Design review of a minibinder against a Lactococcus GNAT family acetyltransferase

Target acetyltransferase, possibly one domain of the protein: MTIKHTRDNLSPVYHQSLSIRHAVFVKEQQVPLTLEIDQNEAYCIHFVLFDDADTPVATLRILPDKSGKQALIQRVATLKPYRGKGYAFDLMTEALAFLKTQQIELAELHAQLEAIPFYEKLGFTSFGDEFLDADIKHLAMKKTV

Starting binder, 71 residues: MKPSFWKKIREAAREMRRIIEKESDPEVREYLRRQAYAIILALLIDEGDPSKNPEQVLKEFKEAVKEFDPQ

This is the structural model for those sequences.
Amino acid sequence: MTIKHTRDNLSPVYHQSLSIRHAVFVKEQQVPLTLEIDQNEAYCIHFVLFDDADTPVATLRILPDKSGKQALIQRVATLKPYRGKGYAFDLMTEALAFLKTQQIELAELHAQLEAIPFYEKLGFTSFGDEFLDADIKHLAMKKTV
Amino acid sequence: MKPSFWKKIREAAREMRRIIEKESDPEVREYLRRQAYAIILALLIDEGDPSKNPEQVLKEFKEAVKEFDPQ
Repeated sequence: MTIKHTRDNLSPVYHQSLSIRHAVFVKEQQVPLTLEIDQNEAYCIHFVLFDDADTPVATLRILPDKSGKQALIQRVATLKPYRGKGYAFDLMTEALAFLKTQQIELAELHAQLEAIPFYEKLGFTSFGDEFLDADIKHLAMKKTV
Repeated sequence: MKPSFWKKIREAAREMRRIIEKESDPEVREYLRRQAYAIILALLIDEGDPSKNPEQVLKEFKEAVKEFDPQ
């Protein structure tokens, strides 16, 4: 298992990240492409997990805020054939460790309601009220890094 | 790639180049470049040709980048 990250949208790692997101969000979940690629895309750090066969199977992106002390974790996705193998958990663990090396103090995310137990196992706690994103119910969650 | 889709990609790339060339702030220029790369790559991935593999998409992406960011 290997995890790579990049800020460079010309890199092969970014291409692999976007291919996973397209398969999961655009094709499987029918998110419009114009919502999937938003105005924050260029600000993000993109992570890709490769399995032991060097296949890119899971991704996420990190959006740091202006303070440099907080970051939003977004676009967490695992390719359908590779789900249930702990890859998303391993990827999140690496991303949180990375945030600590960047002196980020707080990680936030917006969880679909059915994913809340997964993020609770990673030490996130929910806060605030439910809201809609792409017509799907979400709840904000946070973790001190 | 279909000729009409490639024409659309080239037109988008030239428009993005025109916008970037007008921007004098280096940080905003770099943002616009990274954003343009993301949009072009997303469109190429979304084109949906089942005969394509990841290596072919990357090759086409590099060609499109030359159209908008030659050096």

The site combines a helical face of the target, carrying Tyr14, His15, Leu18 and His22, with nearby Leu33, the loop at Arg7 to Leu10 and the stretch from Ile37 to Tyr43. The binder lays its second helix across this surface, while its third helix reaches the target's Leu10 and His15. All structures and binding changes here are computed predictions, and none is confirmed by measurement. Each variant is built on the incumbent, the best design so far, and judged against it.

The first mutation is R34V. The binder's Arg34 packs on target Ala42, hydrogen-bonds through its backbone to target Asn9 and lies near the like charge of target Arg7. Under R34V, predicted affinity goes down sharply, and no reliable bound structure emerges. Any relief of repulsion seems outweighed, perhaps because valine has less reach and suits a helix poorly.

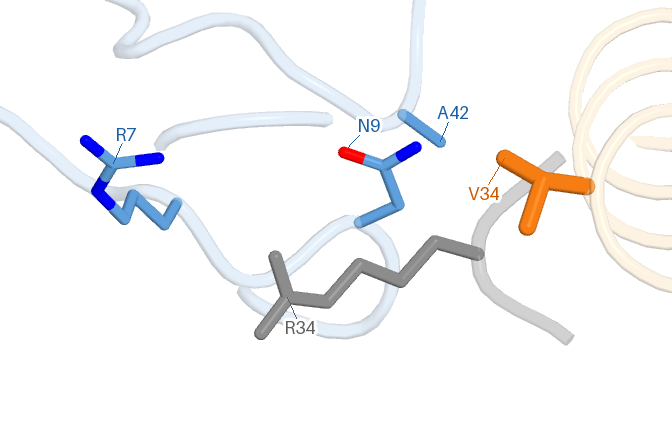
R34V beside target Arg7, Asn9 and Ala42, with the old side chain gray, the new one orange and target residues blue. Dashes in these pictures mark polar contacts in a single prediction; the text follows the consensus of the predictions, so the two can differ.

A38N/A42S/L58A/F61M changes the binder's second and third helices. On the target, the old Ala38 touches Tyr14, Ala42 meets Leu33 and Ile37, Leu58 grazes His15, and Phe61 rests on Leu10. Predicted binding suffers badly, and the binder cannot be placed with confidence. Added polarity and reduced nonpolar bulk could both contribute, but this variant cannot separate them.

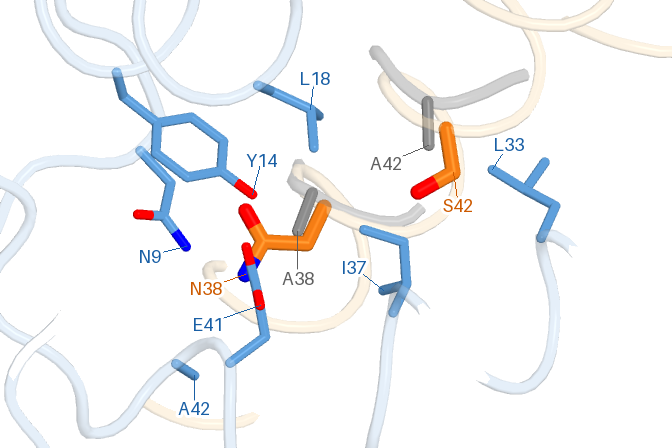
A38N/A42S laid onto the incumbent's pose, near target Tyr14, Leu33 and Ile37.

Consider R18E, a charge reversal in the binder's first helix, where Arg18 has no lasting contact with the target. Relative to the incumbent, predicted affinity is neither raised nor lowered. The glutamate also stays clear of the target, which probably explains the indifference.

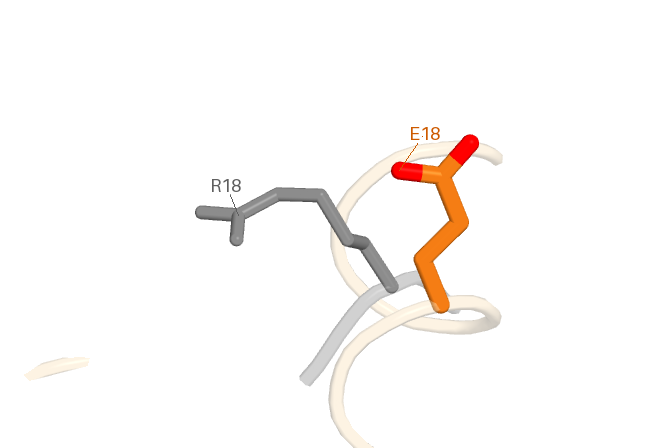
R18E, with no target residue close enough to draw.

A38N now comes alone, replacing the binder alanine that sits against target Tyr14. Under this mutation, computed affinity falls steeply and the docking becomes uncertain. Asparagine may be too large for the space, and it is enough by itself to account for the earlier four-mutation loss.

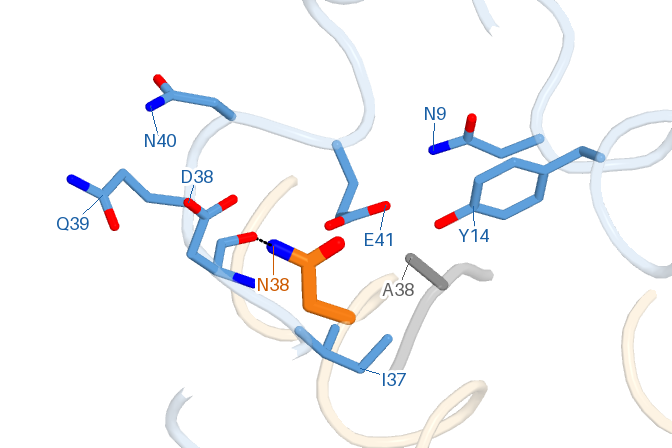
A38N among target Asn9, Tyr14 and Ile37 to Glu41.

Y37S/L41T/A42W/L43V alters the middle of the binder's second helix. On the target, the old Tyr37 covers Asn9 and Leu10, Leu41 meets Tyr14, His15 and Leu18, Ala42 meets Leu33 and Ile37, and Leu43 brushes Leu33. Modelled binding suffers severely, with no dependable complex. Lost packing and crowding by tryptophan are both plausible causes.

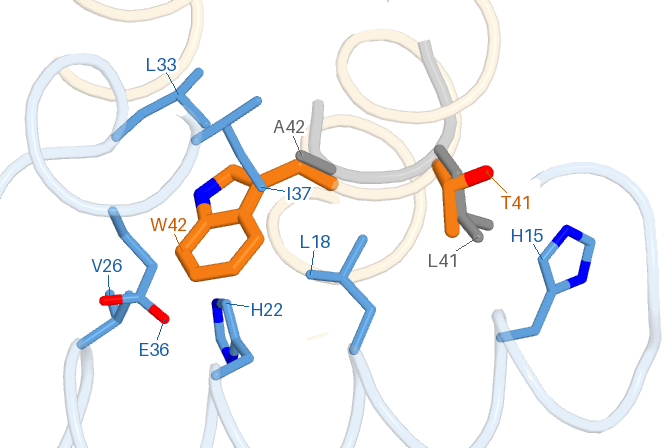
A42W/L41T near target His15, Leu18, His22, Leu33 and Ile37.

Consider A38F, which exchanges the binder's methyl group against target Tyr14 for an aromatic ring. Predicted affinity is greatly lowered, and no convincing binding mode remains. Since polar asparagine and nonpolar phenylalanine fare alike, size is the likelier problem.

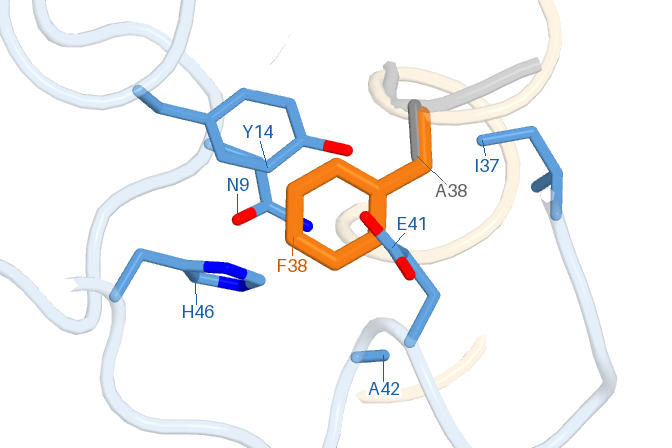
A38F laid onto the incumbent's pose, near target Asn9, Tyr14 and Ile37.

In L41V/D46K/L58E/F61W, the binder's Asp46 is a residue that hydrogen-bonds to target His22 and packs on target Leu33. Its Leu41 lies on the target's helical face, Leu58 skims target His15, and Phe61 touches target Leu10. Under these mutations, expected affinity drops far, and the binder's placement is unresolved. Lysine cannot accept a hydrogen bond as aspartate can, though any of the changes could be responsible.

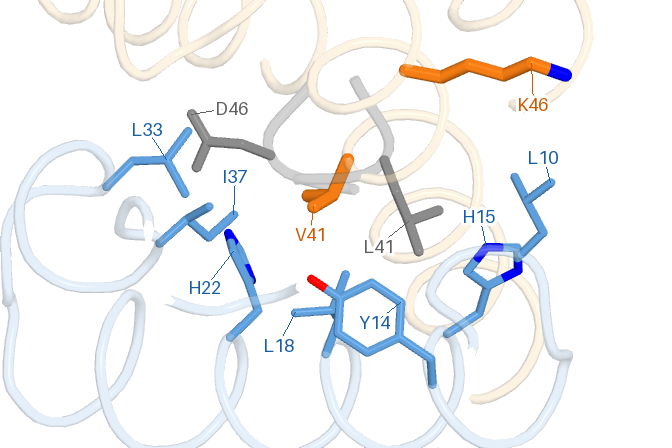
L41V/D46K near target Tyr14, His15, Leu18, His22 and Leu33.

L41S singles out the binder leucine that packs against target Tyr14, His15 and Leu18. On the matter of L41S, predicted binding suffers. The serine only grazes those residues, suggesting that the position needs a longer, nonpolar side chain to cover them.

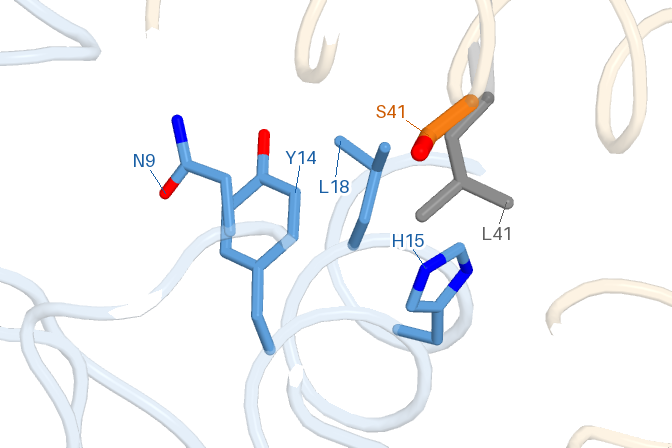
L41S facing target Tyr14, His15 and Leu18.

Consider R34I/A38K/L41V/I45R, which runs along one face of the binder's second helix. On the target, the old Arg34 meets Asn9 and Ala42, Ala38 meets Tyr14, and Leu41 and Ile45 share His15 and Leu18, with Ile45 also reaching His22. Computed affinity is much lowered, and the model offers no trustworthy complex. Long, charged side chains at closely packed positions are a likely burden, although neither is isolated.

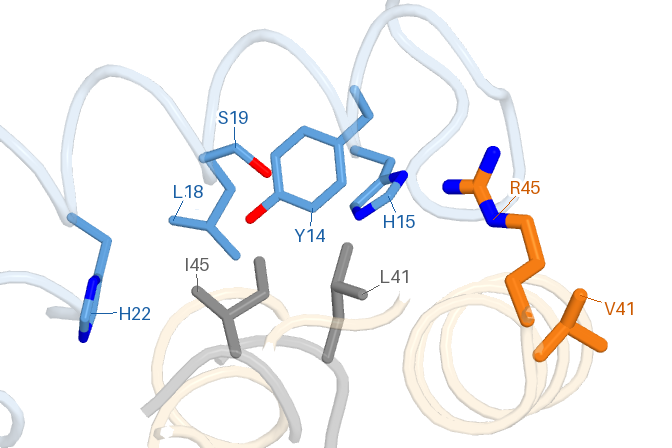
L41V/I45R laid onto the incumbent's pose, near target Tyr14, His15, Leu18 and His22.

Y31D replaces a binder tyrosine that hydrogen-bonds to the backbone of target Gln39 and packs on target Ala42 and Tyr43. Under Y31D, predicted affinity goes down heavily, leaving the bound geometry in doubt. Aspartate probably supplies neither the ring's packing surface nor the hydroxyl's reach.

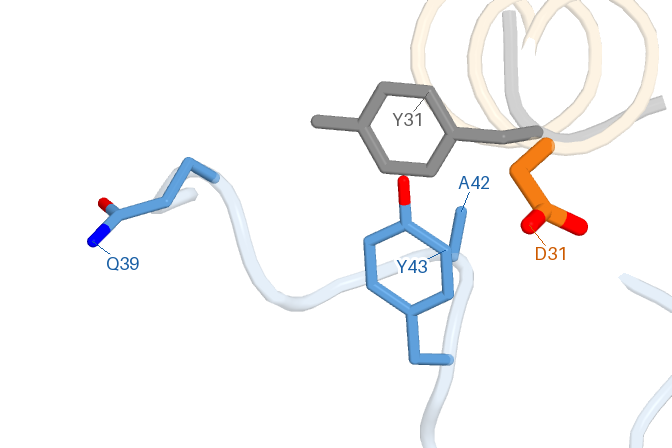
Y31D beside target Gln39, Ala42 and Tyr43.

A42N changes the binder alanine that touches target Leu33 and Ile37. On the matter of A42N, modelled binding suffers greatly, and the binder finds no well-defined position. Burying an amide against these hydrocarbon side chains would cost it hydrogen bonds to water with little in return.

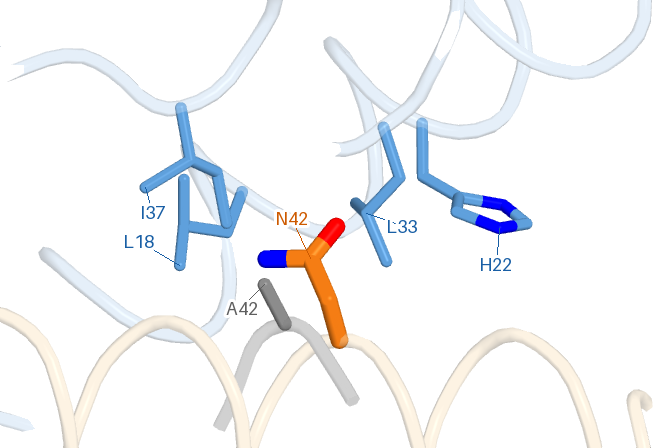
A42N among target Leu18, His22, Leu33 and Ile37.

Consider A42K, at the same binder position against target Leu33 and Ile37. Expected affinity is sharply lowered, again without a credible bound structure. Together with the asparagine result, this suggests that the patch resists burying a polar or charged group.

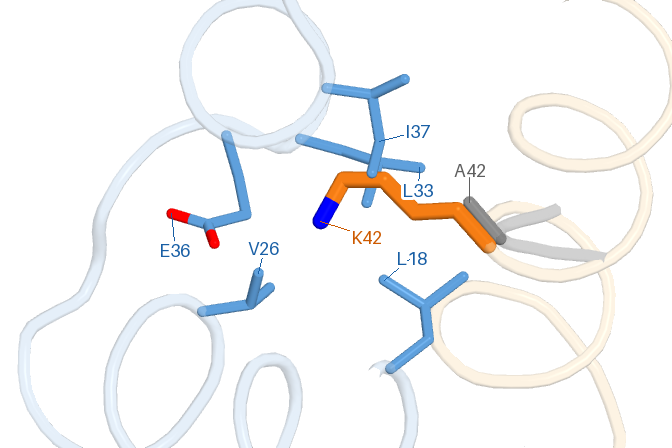
A42K laid onto the incumbent's pose, near target Leu18, Leu33, Glu36 and Ile37.

L41M returns to the binder leucine lying on target Tyr14, His15 and Leu18. Under L41M, predicted affinity holds steady. Methionine keeps those contacts, and the binder's Leu58 now packs on target Pro12. A nonpolar side chain of similar size appears to serve equally well, but without a gain the incumbent stays.

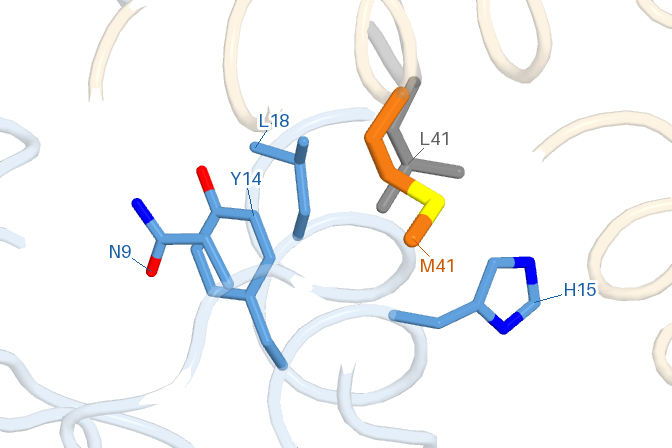
L41M facing target Tyr14, His15 and Leu18.

V28R lies early in the binder's second helix, where Val28 makes no consistent target contact. On the matter of V28R, predicted binding improves, and this variant becomes the incumbent. Arginine makes no consistent contact either, so the interface does not explain the gain. Its greater preference for helices may help the binder hold its shape.

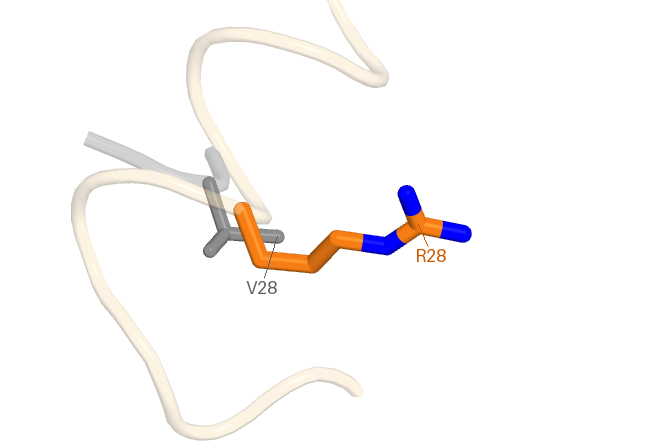
V28R, with no target residue within drawing range.

Consider Y31F, on the binder that now carries Arg28. Its Tyr31 bonds to the backbone of target Gln39 and packs on target Ala42 and Tyr43. Relative to the incumbent, computed affinity is lowered. Phenylalanine keeps the packing but loses the hydrogen bond, while the binder's Arg34 trades packing on target Ala42 for a bond to that residue's backbone. The loss is milder than with aspartate, suggesting that both ring and hydroxyl contribute.

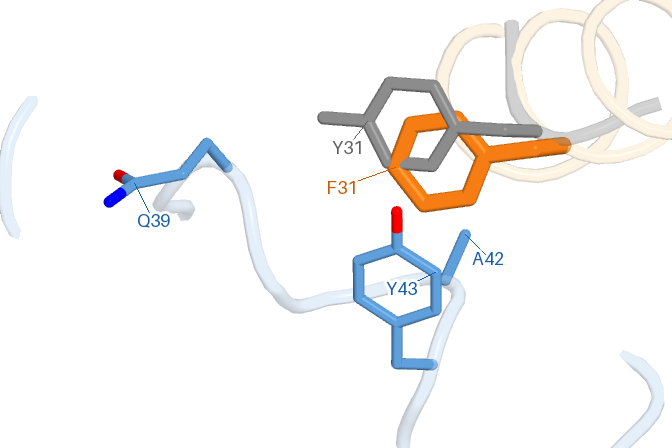
Y31F beside target Gln39, Ala42 and Tyr43.

Y31F/A38S/A42L/D69F combines that mutation with others. On the target, the old Tyr31 meets Gln39, Ala42 and Tyr43, Ala38 touches Tyr14, and Ala42 touches Leu33 and Ile37. The binder's Asp69 sits in a loop with no regular target contact. Under these mutations, predicted affinity goes up, and the variant becomes the incumbent, with all four carried forward.

The binder's Ser38 hydrogen-bonds to target Asn9 and Tyr14 and packs on Tyr14 and Ile37. Its Leu42 keeps target Leu33 and Ile37 and extends to Leu18, His22 and Glu36. Its Phe31 again packs without the hydrogen bond, and Phe69 stays off the interface. Elsewhere, binder Gln35 gains a bond to the backbone of target Glu41, binder Ile39 meets target Ile37, and binder Val65 leaves target Leu10. Serine seems small enough for its slot, and leucine appears to fill nonpolar space that alanine leaves open. These are the likeliest sources of the gain, given the cost of Y31F alone, but neither is tested separately.

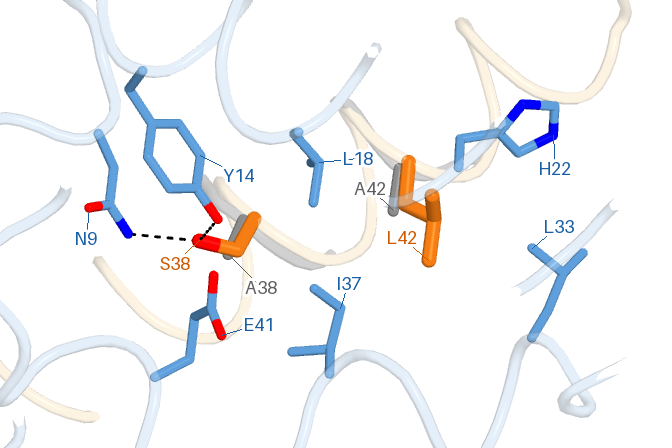
A38S/A42L among target Asn9, Tyr14, Leu18, His22, Leu33 and Ile37.

Consider I40A in the binder's second helix, where Ile40 has no sustained contact with the target. Predicted affinity is lowered. The alanine makes no such contact either, yet binder Val57 loses target His15 and binder Phe61 loses target Leu10. Both belong to the third helix, so Ile40 may brace that helix from within.

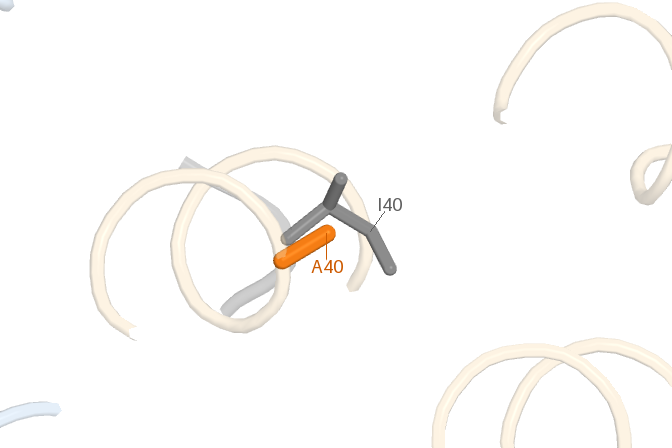
I40A, with no target residue near enough to show.

I20A shortens a residue of the binder's first helix that likewise has no regular hold on the target. Under I20A, modelled affinity goes down steeply. The alanine also stays off the interface, so target contacts give no explanation. Weakened packing within the binder is a plausible cause.

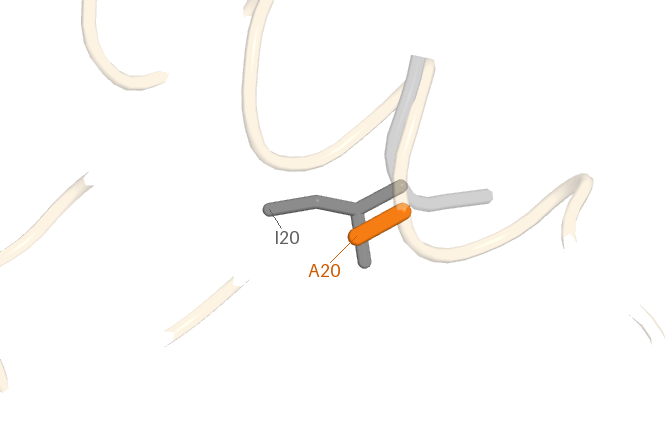
I20A, with no target residue close enough to appear.

The best design overall carries V28R/Y31F/A38S/A42L/D69F. It is predicted to bind far better than the start, with a confidently modelled interface.

Final binder: MKPSFWKKIREAAREMRRIIEKESDPERREFLRRQAYSIILLLLIDEGDPSKNPEQVLKEFKEAVKEFFPQ

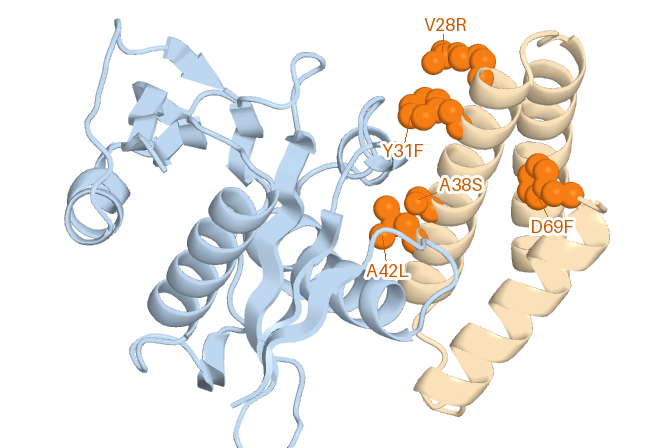
The whole final complex, with the target pale blue, the binder pale orange and side chains that differ from the start as orange spheres.

The predictions favor a binder whose second helix presents a nonpolar ridge at positions 41, 42 and 45 to the target's Tyr14, His15, Leu18, His22, Leu33 and Ile37. Leucine or methionine suits binder position 41, and the best design has leucine at 42 and isoleucine at 45. Position 38 wants a small side chain, either alanine or a serine able to bond to target Asn9 and Tyr14. Position 31 wants an aromatic ring against target Ala42 and Tyr43, with tyrosine preferred in the direct comparison. Restoring it in the final design remains untested.

Around that ridge, the best design keeps Arg28 and Arg34, uses Gln35 to bond to the target backbone and Asp46 to bond to target His22, and sets Tyr37 and Phe61 on target Leu10. The predictions disfavor asparagine or phenylalanine at binder position 38, asparagine or lysine at 42, serine at 41, valine at 34 and aspartate at 31. They also favor leaving the binder's Ile20 and Ile40 intact, although neither makes steady contact with the target.